Tuning a nanobody against an Acinetobacter DUF4279 protein

An arginine on a long target loop is the landmark of this site, with several CDR side chains of the starting nanobody gathered around it. Beside the loop lie strands carrying aromatic and charged residues. The target is a DUF4279 domain-containing protein from Acinetobacter, possibly just one domain of it.

Target sequence: MEHTDLDHYNFILHFYIKHTYKPLALIQKKIPLPMSNGWDIGTERRAPNGEKLGGIRKETYWNYQIQIQGRRDFFNYSVTFLIDLIQKHQLEEFFQEITSDGGEVNLIINLMSNRNIGDTLTIKQLQLLAKYNINLGVEYFS

Starting nanobody: QVQLVETGGGLVQPGGSLRLSCTASGFYLAPFDRTWYRQAPGKQRELVAVIDDKGEDINYTDSVRGRFTISRDNTKNMVYLQMNSLKPEDTAVYYCNVAINRSWGQGTQVTVSS

Predicted complex (target, then binder):
């Protein structure tokens, strides 16, 4: 049986939005992805299983996340995914509205490879992330 | 899959201090809360403290407020519980948690006794 090098590579793409006053429903209406987790500002602070944690949420949070297996190209895949989403659904003005007024738009990549892994951001990709006011983060925990 | 390891427990006299640490493997960059719970003999597990992803939105159960401090170091994916002015009623096994895939570690025993 032959195992390819790609069998050991995976990563998680996290795309999330925070905002100091916009409601979760407004964000969900604009973003054509299923929400993985989220909450509205002013609601009771709870764990995903419903357990009360005390206090109230001080900002709105919306998140989409998906695990990608069998690929090394974590920058190319994740940045292309988000850029294509923005362009197809004309989200540039929405992201500018979010980030100009107390919010943030984040693309976070969690690396989960037990092998040497690397990828490159192209100049064009960097320019587009900046144009759309998207924060980029990478996290690796071996 | 998240793995949780609690450390820093021990035997301490009333009025003493301990610092608990929580390491996690399996990565969460989303702004999920980190928590400490404790379970005393014969009692149900109870929430002790909670902290958000930025370390800014913190809450405590009333019995520890002012004595315990939760903190986190995101560069190490660590959460801490500094326990000061310990009392015999703080004796328990202490557990940390990460919200999404509920897994419990073995916990770390804290015993406050003269």
């Amino acid at each position: 049986m032959e195992h390819t090098d790609l069998d050991h590579y995976n990563f998680i793409l996290h795309f999330y939005i925070k905002h100091t006053y916009k409601p979760l429903a407004l964000i969900q209406k604009k973003i054509p992805l299923p929400m993985s987790n989220g909450w509205d500002i002013g609601t009771e602070r709870r764990a995903p299983n419903g357990e009360k944690l005390g206090g109230i949420r001080k900002e709105t949070y919306w998140n989409y996340q998906i695990q990608i297996q069998g690929r090394r190209d974590f920058f190319n895949y994740s940045v292309t995914f988000l850029i294509d989403l923005i362009q197809k659904h004309q989200l540039e003005e929405f992201f500018q509205e979010i980030t100009s007024d107390g919010g943030e738009v984040n693309l976070i990549i969690n690396l989960m490879s037990n092998r040497n892994i690397g990828d490159t951001l192209t100049i064009k990709q960097l320019q587009l992330l900046a144009k759309y006011n998207i924060n980029l983060g990478v996290e690796y925990f071996s | 899959q998240v793995q949780l390891v609690e450390t820093g427990g021990g035997l301490v006299q009333p009025g003493g201090s301990l610092r608990l640490s929580c390491t996690a493997s399996g990565f969460y960059l989303a702004p999920f809360d980190r928590t400490w719970y404790r379970q005393a003999p014969g009692k149900q597990r109870e929430l002790v403290a909670v902290i958000d992803d930025k370390g800014e939105d913190i809450n405590y159960t009333d019995s520890v407020r002012g004595r315990f401090t939760i903190s986190r170091d995101n560069t190490k994916n660590m959460v801490y519980l500094q326990m000061n002015s310990l009392k015999p009623e703080d004796t328990a096994v202490y557990y940390c948690n990460v919200a999404i895939n509920r897994s419990w570690g073995q916990g770390t025993q804290v015993t406050v006794s003269s």

All structures and binding effects here are computed rather than measured, so they may be mistaken. Numbering is sequential along each chain, with no antibody scheme. Each round makes swaps in the binder and compares the result with the template, meaning the best design so far.

Round 1. D57->N changes a CDR2 aspartate that forms salt bridges with the target's R45 (the landmark arginine) and K58. The variant is predicted to perform far better and becomes the template. N57 gives up the salt bridges but keeps the packing and backbone hydrogen bond, and its side chain hydrogen-bonds to target R45 and the backbone of target I56. The likely advantage is that an amide can donate a hydrogen bond, which a carboxylate cannot.

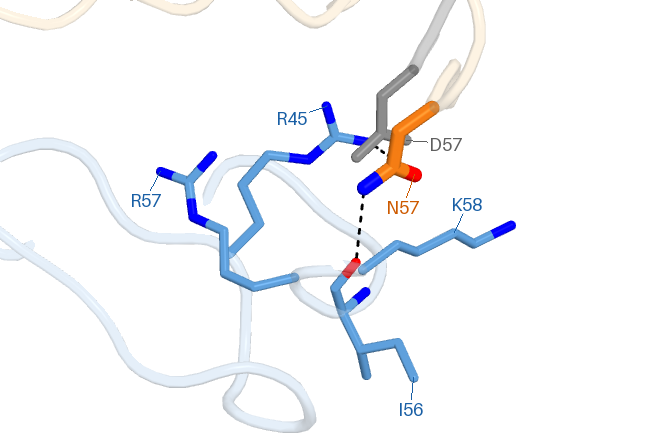
D57->N beside target R45, I56, R57 and K58, with the old side chain gray, the new one orange and target residues blue. The close-ups each come from a single predicted structure, whose polar contacts are dashed; the description keeps to bonds found in a majority of the models.

Round 2. N57->E replaces that amide, held against target R45, I56 and K58, with a longer acid. The swap strongly destabilizes the modelled complex and is dropped. Binder E57 makes a salt bridge with target K58 but loses the side-chain hydrogen bond to R45 and the link to I56. Even among basic neighbours, hydrogen-bond geometry seems to count for more than opposite charge.

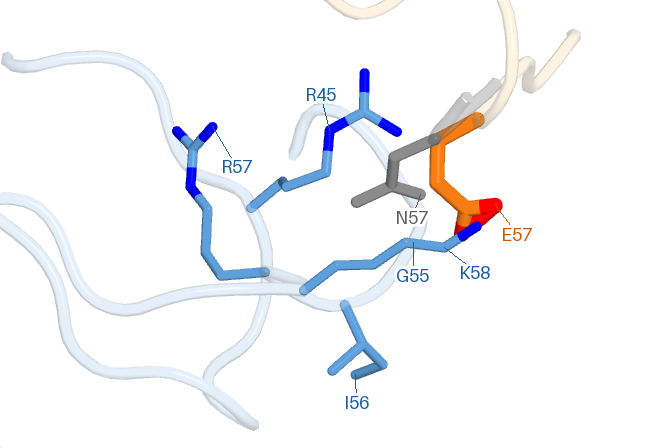
N57->E with target R45, G55, I56, R57 and K58.

Round 3. P31->F changes the CDR1 proline resting on target Y16 and Y61. Compared with the template, the prediction is far worse, so proline stays. F31 touches the same tyrosines, while binder Y28 stops packing on target N110. The contacts explain little, but proline may hold CDR1 in a useful shape.

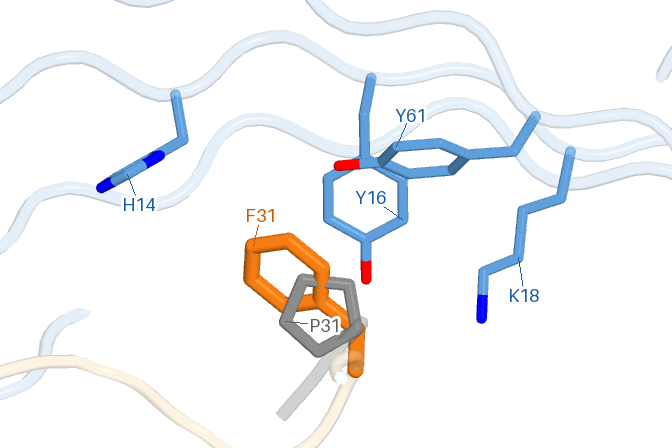
P31->F with target H14, Y16, K18 and Y61.

Round 4. K54->L replaces a CDR2 lysine that pairs with target E59 and E104. This appears to impair predicted binding severely, and lysine is retained. L54 only grazes target K18. A hydrocarbon side chain offers the glutamates no countercharge, which probably accounts for the loss.

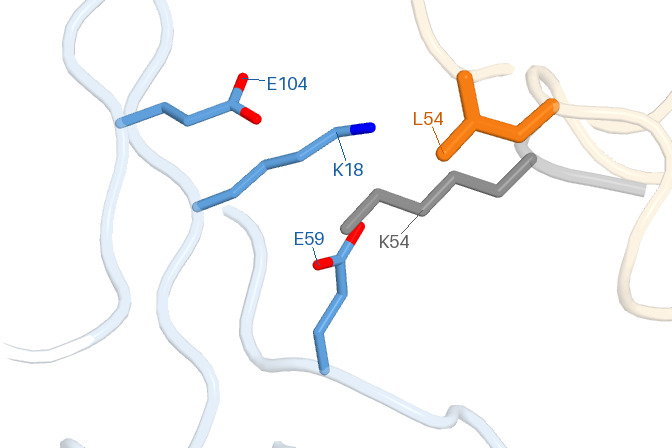
K54->L with target K18, E59 and E104.

Round 5. G26->D, P31->R, F32->D and D33->L rewrite much of CDR1. In the template, G26 brushes target F141, P31 and F32 lie against target Y61, and D33 forms salt bridges with target R45 and R57. The variant is computed to perform far worse and is discarded. It has no reliable placement on the target. Putting charges against aromatics and removing the arginines' partner are both plausible causes.

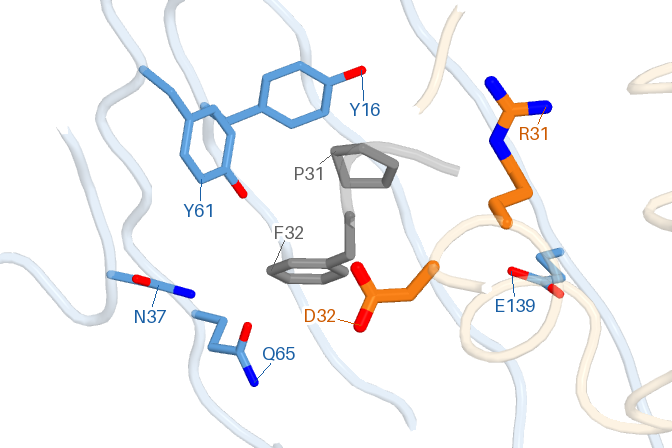
P31->R and F32->D laid onto the template's pose, near target Y16, N37, Y61 and E139.

Round 6. Y28->L and F32->W change neighbouring parts of CDR1. Y28 packs against target H14, I108, N110 and E139, and F32 against target Y61. The pair stabilizes the predicted complex and enters the template. W32 reaches target N37, W39 and P48, while binder L28 and L29 make backbone hydrogen bonds to target E139. The indole may fill more space while the smaller residue lets the loop settle along the strand, but their contributions cannot be separated.

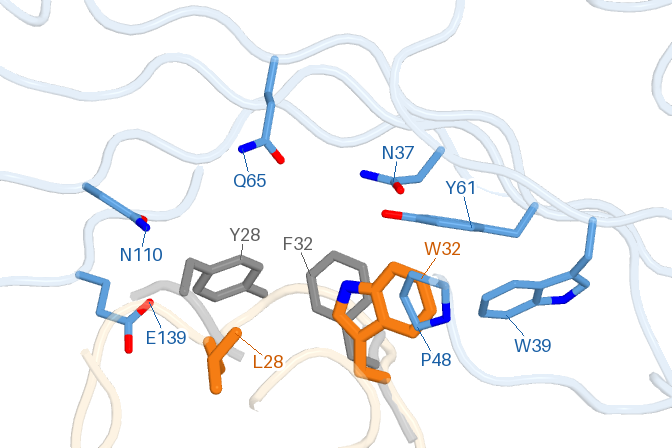
Y28->L and F32->W with target N37, W39, P48, Y61, N110 and E139.

Round 7. L28->Y, A30->D, D53->N and R102->S come together. L28 bonds through its backbone to target E139, D53 pairs with target K18, and A30 and R102 contribute little contact. Relative to the template, the computed result is worse, and none is kept. Y28 preserves the backbone bond, but N53 reduces the salt bridge to a hydrogen bond and binder P31 leaves target Y16. Either change could contribute.

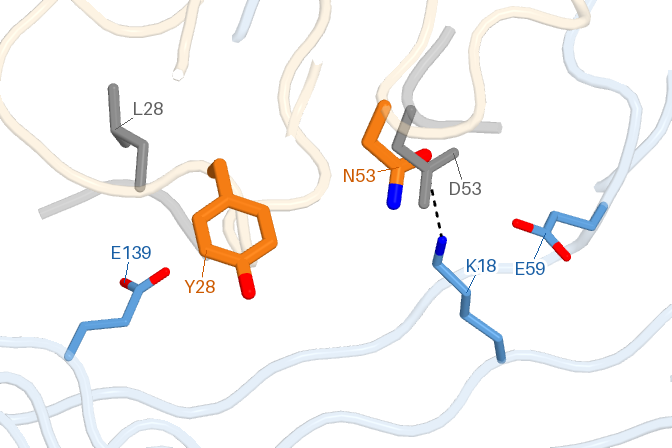
D53->N and L28->Y with target K18, E59 and E139.

Round 8. N57->D accompanies the CDR3 swaps I100->V, N101->S and R102->S. N57 bonds to target R45 and I56, I100 rests on target P48, and the others are largely free. The set appears to weaken predicted binding greatly and is dropped. V100 still meets P48, but D57 trades the amide's hydrogen bonds for salt bridges. Round 1 makes that reversal the main suspect.

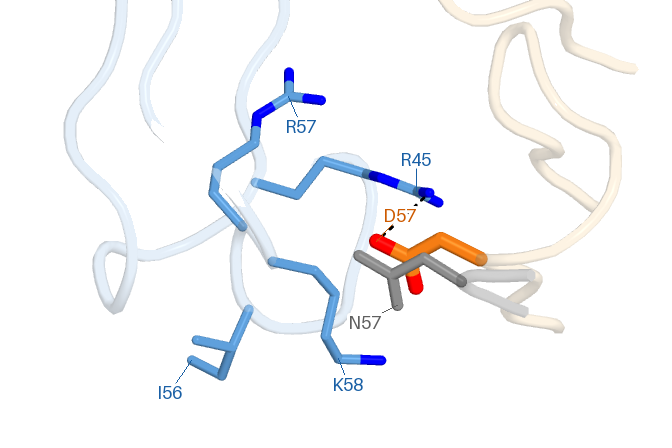
N57->D with target R45, I56, R57 and K58.

Round 9. The swaps are L28->I, A30->S, I51->L and N59->E. L28 bonds to target E139, A30 has no steady partner, I51 skims target R45, and N59 lies on target G54. The variant is predicted to outperform the template and replaces it. I28 adds packing on target E139, binder G26 gains a backbone bond to that glutamate, and binder E59 covers target G54 and G55. A closer fit in both loops may be responsible, though no swap is tested alone.

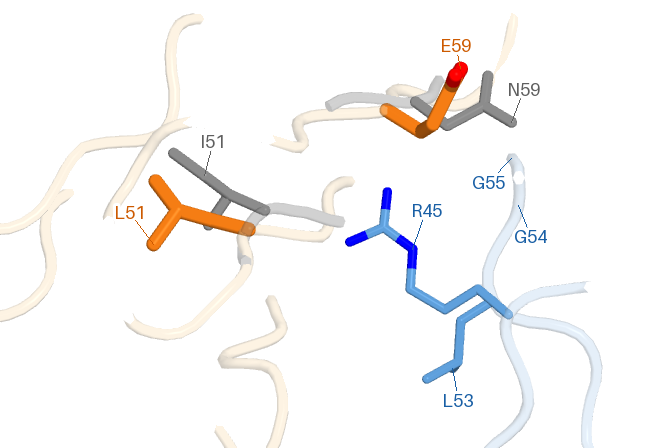
N59->E and I51->L with target R45, L53, G54 and G55.

Round 10. G26->A and D33->N alter the glycine bonded to target E139 and the aspartate paired with target R45 and R57. Together they sharply destabilize the modelled complex, so the template stands. No dependable binding arrangement emerges. Asparagine keeps the size but loses the charge, and alanine restricts the backbone, so either might be responsible.

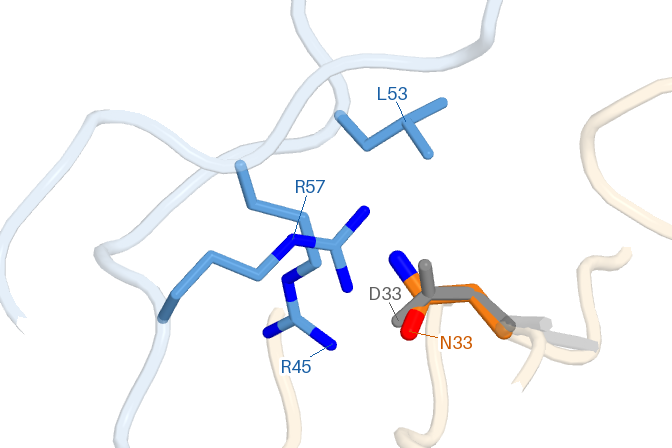
D33->N laid onto the template's pose, with target R45, L53 and R57.

Round 11. L29->H and D52->Q change a leucine nestled against target I108, G137, V138 and E139, and an aspartate at the fringe of target R45. Set against the template, the prediction is far worse, and neither carries forward. The variant's position on the target is uncertain. A polar ring may suit the leucine's largely nonpolar patch poorly, although Q52 could also disturb CDR2.

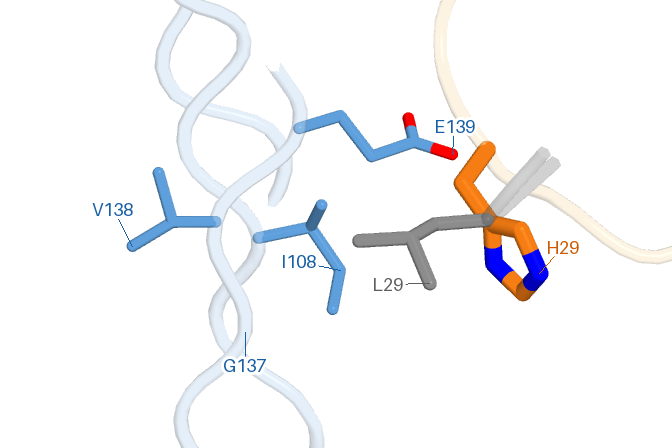
L29->H with target I108, G137, V138 and E139.

Round 12. I100->Y enlarges the CDR3 residue on target P48. The swap appears to impair predicted binding and is left out. Y100 adds packing on target A47 and N49 and hydrogen bonds to target N49 and E51. However, binder G26 loses its bond to target E139, and binder L29 leaves target V138. The larger ring may shift the whole nanobody, costing more than it gains locally.

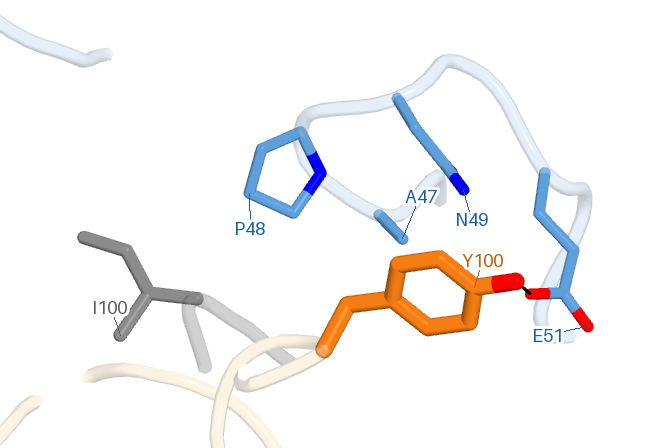
I100->Y with target A47, P48, N49 and E51, the template laid onto the new pose.

Round 13. The swaps are I28->Y, P31->F, W32->F and N57->D. The old residues meet, respectively, the target's E139, its Y16 and Y61, its patch around W39, and its R45 loop. The variant is expected to perform far worse and is set aside. Its contacts cannot be assigned with confidence. Phenylalanine at 31 and aspartate at 57 have each compared poorly alone, so this says little about the other swaps.

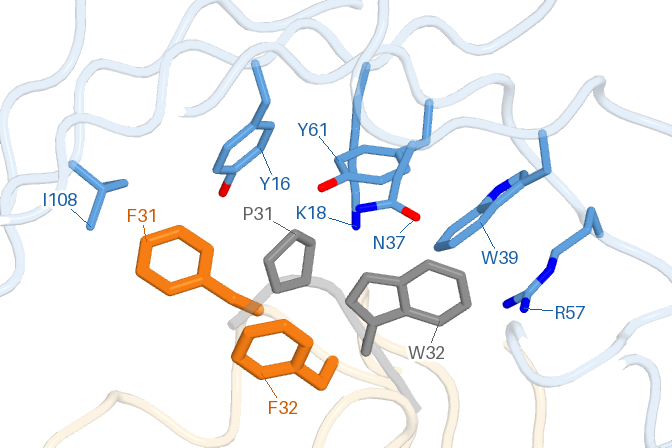
P31->F and W32->F laid onto the template's pose, near target Y16, N37, W39 and Y61.

Round 14. P31->L, N57->S, I58->L and I100->V span the CDRs. P31 sits on the target's tyrosines, N57 bonds to target R45 and I56, I58 grazes target R45, and I100 touches target P48. The computed complex is much less stable, and the template is unchanged. No convincing pose results. Leucine lacks proline's rigidity and serine lacks asparagine's reach, which may matter despite the swaps looking mild.

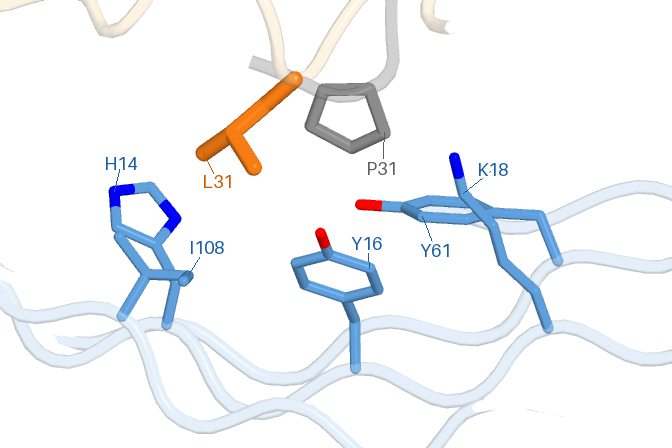
P31->L with target H14, Y16, K18, Y61 and I108.

Round 15. L29->I moves a branch point in the side chain lying on target I108, G137, V138 and E139. Versus the template, the prediction is worse, so leucine remains. I29 still packs on I108 and E139 but loses G137, V138 and the backbone bond to E139. With size and hydrophobicity essentially unchanged, shape is the likely reason.

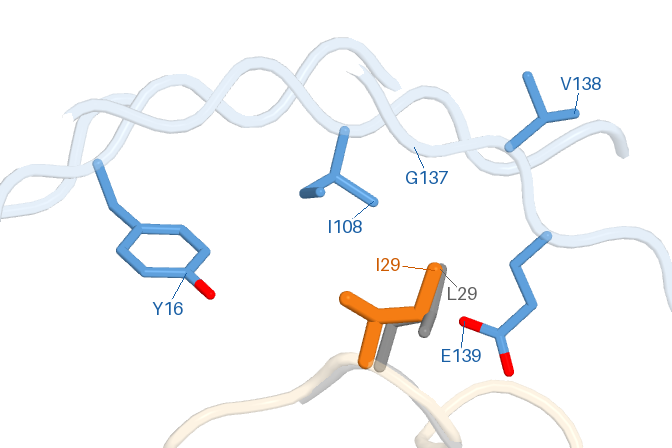
L29->I with target Y16, I108, G137, V138 and E139.

Round 16. G26->P, P31->D, W32->K and D33->L replace CDR1 residues that meet, respectively, target E139, the target tyrosines, the target's W39 patch and the target arginines. The set appears to damage predicted binding badly and is discarded. The model cannot place this variant reliably. Lost ring packing, lost salt bridges and a constrained backbone at 26 are all possible causes.

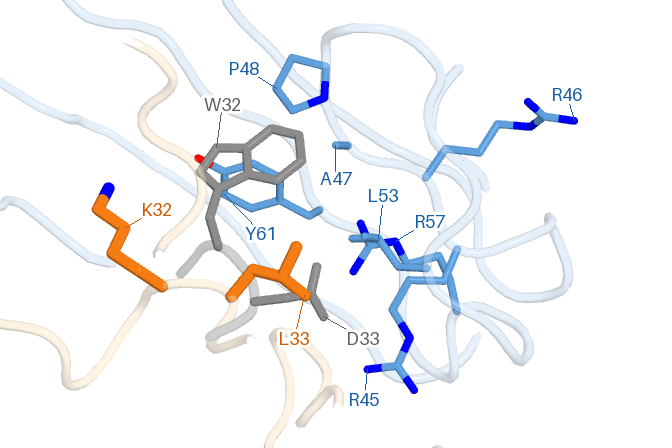
W32->K and D33->L laid onto the template's pose, near target R45, P48, L53, R57 and Y61.

Round 17. G26->Q and D53->H change the glycine bonded to target E139 and the aspartate paired with target K18. The variant is predicted to perform far worse, and neither swap is adopted. Q26 packs on target F141 instead of bonding to E139, H53 finds no steady partner, and binder K54 loses its salt bridge with target E59. Both loops seem to lose polar anchors, so the blame may be shared.

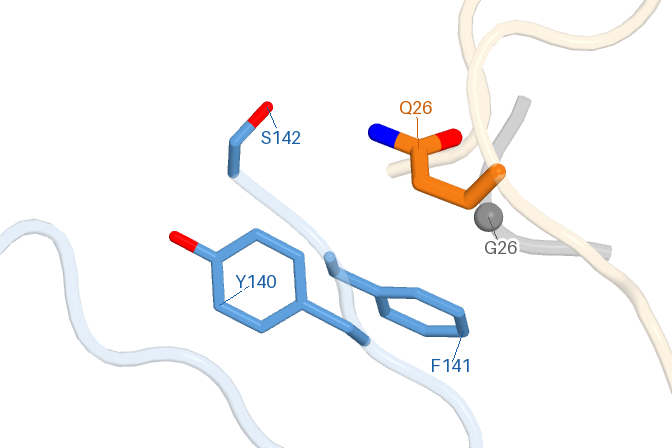
G26->Q with target Y140, F141 and S142, the template laid onto the new pose.

Round 18. I28->F and E59->K alter the binder residues on target E139 and on target G54 and G55, respectively. The pair markedly destabilizes the predicted complex and is dropped. F28 keeps only the backbone bond, K59 meets only G54, and binder N57 loses its side-chain bond to target R45. Lysine may be unwelcome beside this basic loop, though the phenylalanine could also contribute.

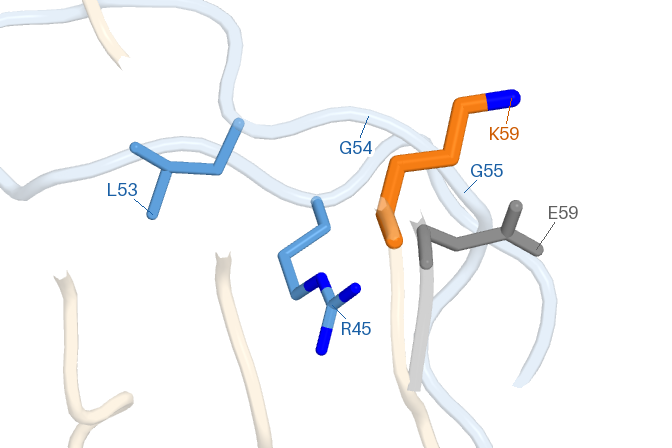
E59->K with target R45, L53, G54 and G55.

The best design overall is the template from round 9, predicted to bind far better than the start, with a confidently modelled interface. It carries Y28->I, A30->S, F32->W, I51->L, D57->N and N59->E.

Final nanobody: QVQLVETGGGLVQPGGSLRLSCTASGFILSPWDRTWYRQAPGKQRELVAVLDDKGENIEYTDSVRGRFTISRDNTKNMVYLQMNSLKPEDTAVYYCNVAINRSWGQGTQVTVSS

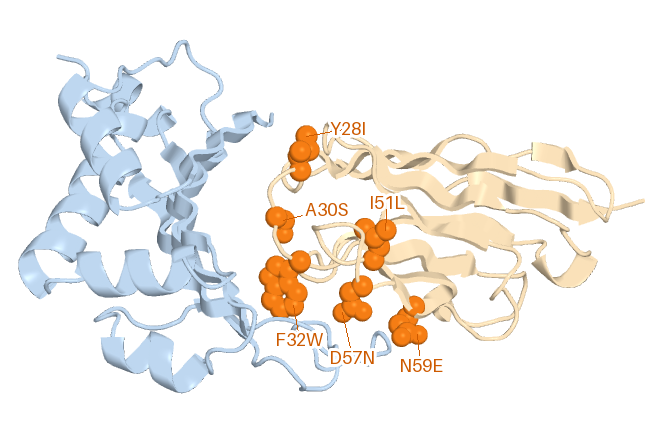
The whole final complex, with the target pale blue, the binder pale orange and side chains that differ from the start as orange spheres.

For this target, the predictions most clearly favor a neutral amide at binder position 57 against target R45 and I56, lysine at 54 between target E59 and E104, proline at 31 on target Y16 and Y61, and leucine at 29 on target I108 and the adjoining strand. Single swaps support each of these.

With less certainty, because they come from combined swaps, the predictions favor tryptophan at 32 near target W39, aspartates at 33 and 53 facing the target's arginines and K18, and glutamate at 59 over target G54 and G55. They also lean toward glycine at 26 and an aliphatic residue at 28, with the CDR1 backbone bonded to target E139. They argue against acids at 57, a nonpolar residue at 54, phenylalanine at 31, isoleucine at 29 and tyrosine at 100, where extra local contacts come with losses across the interface.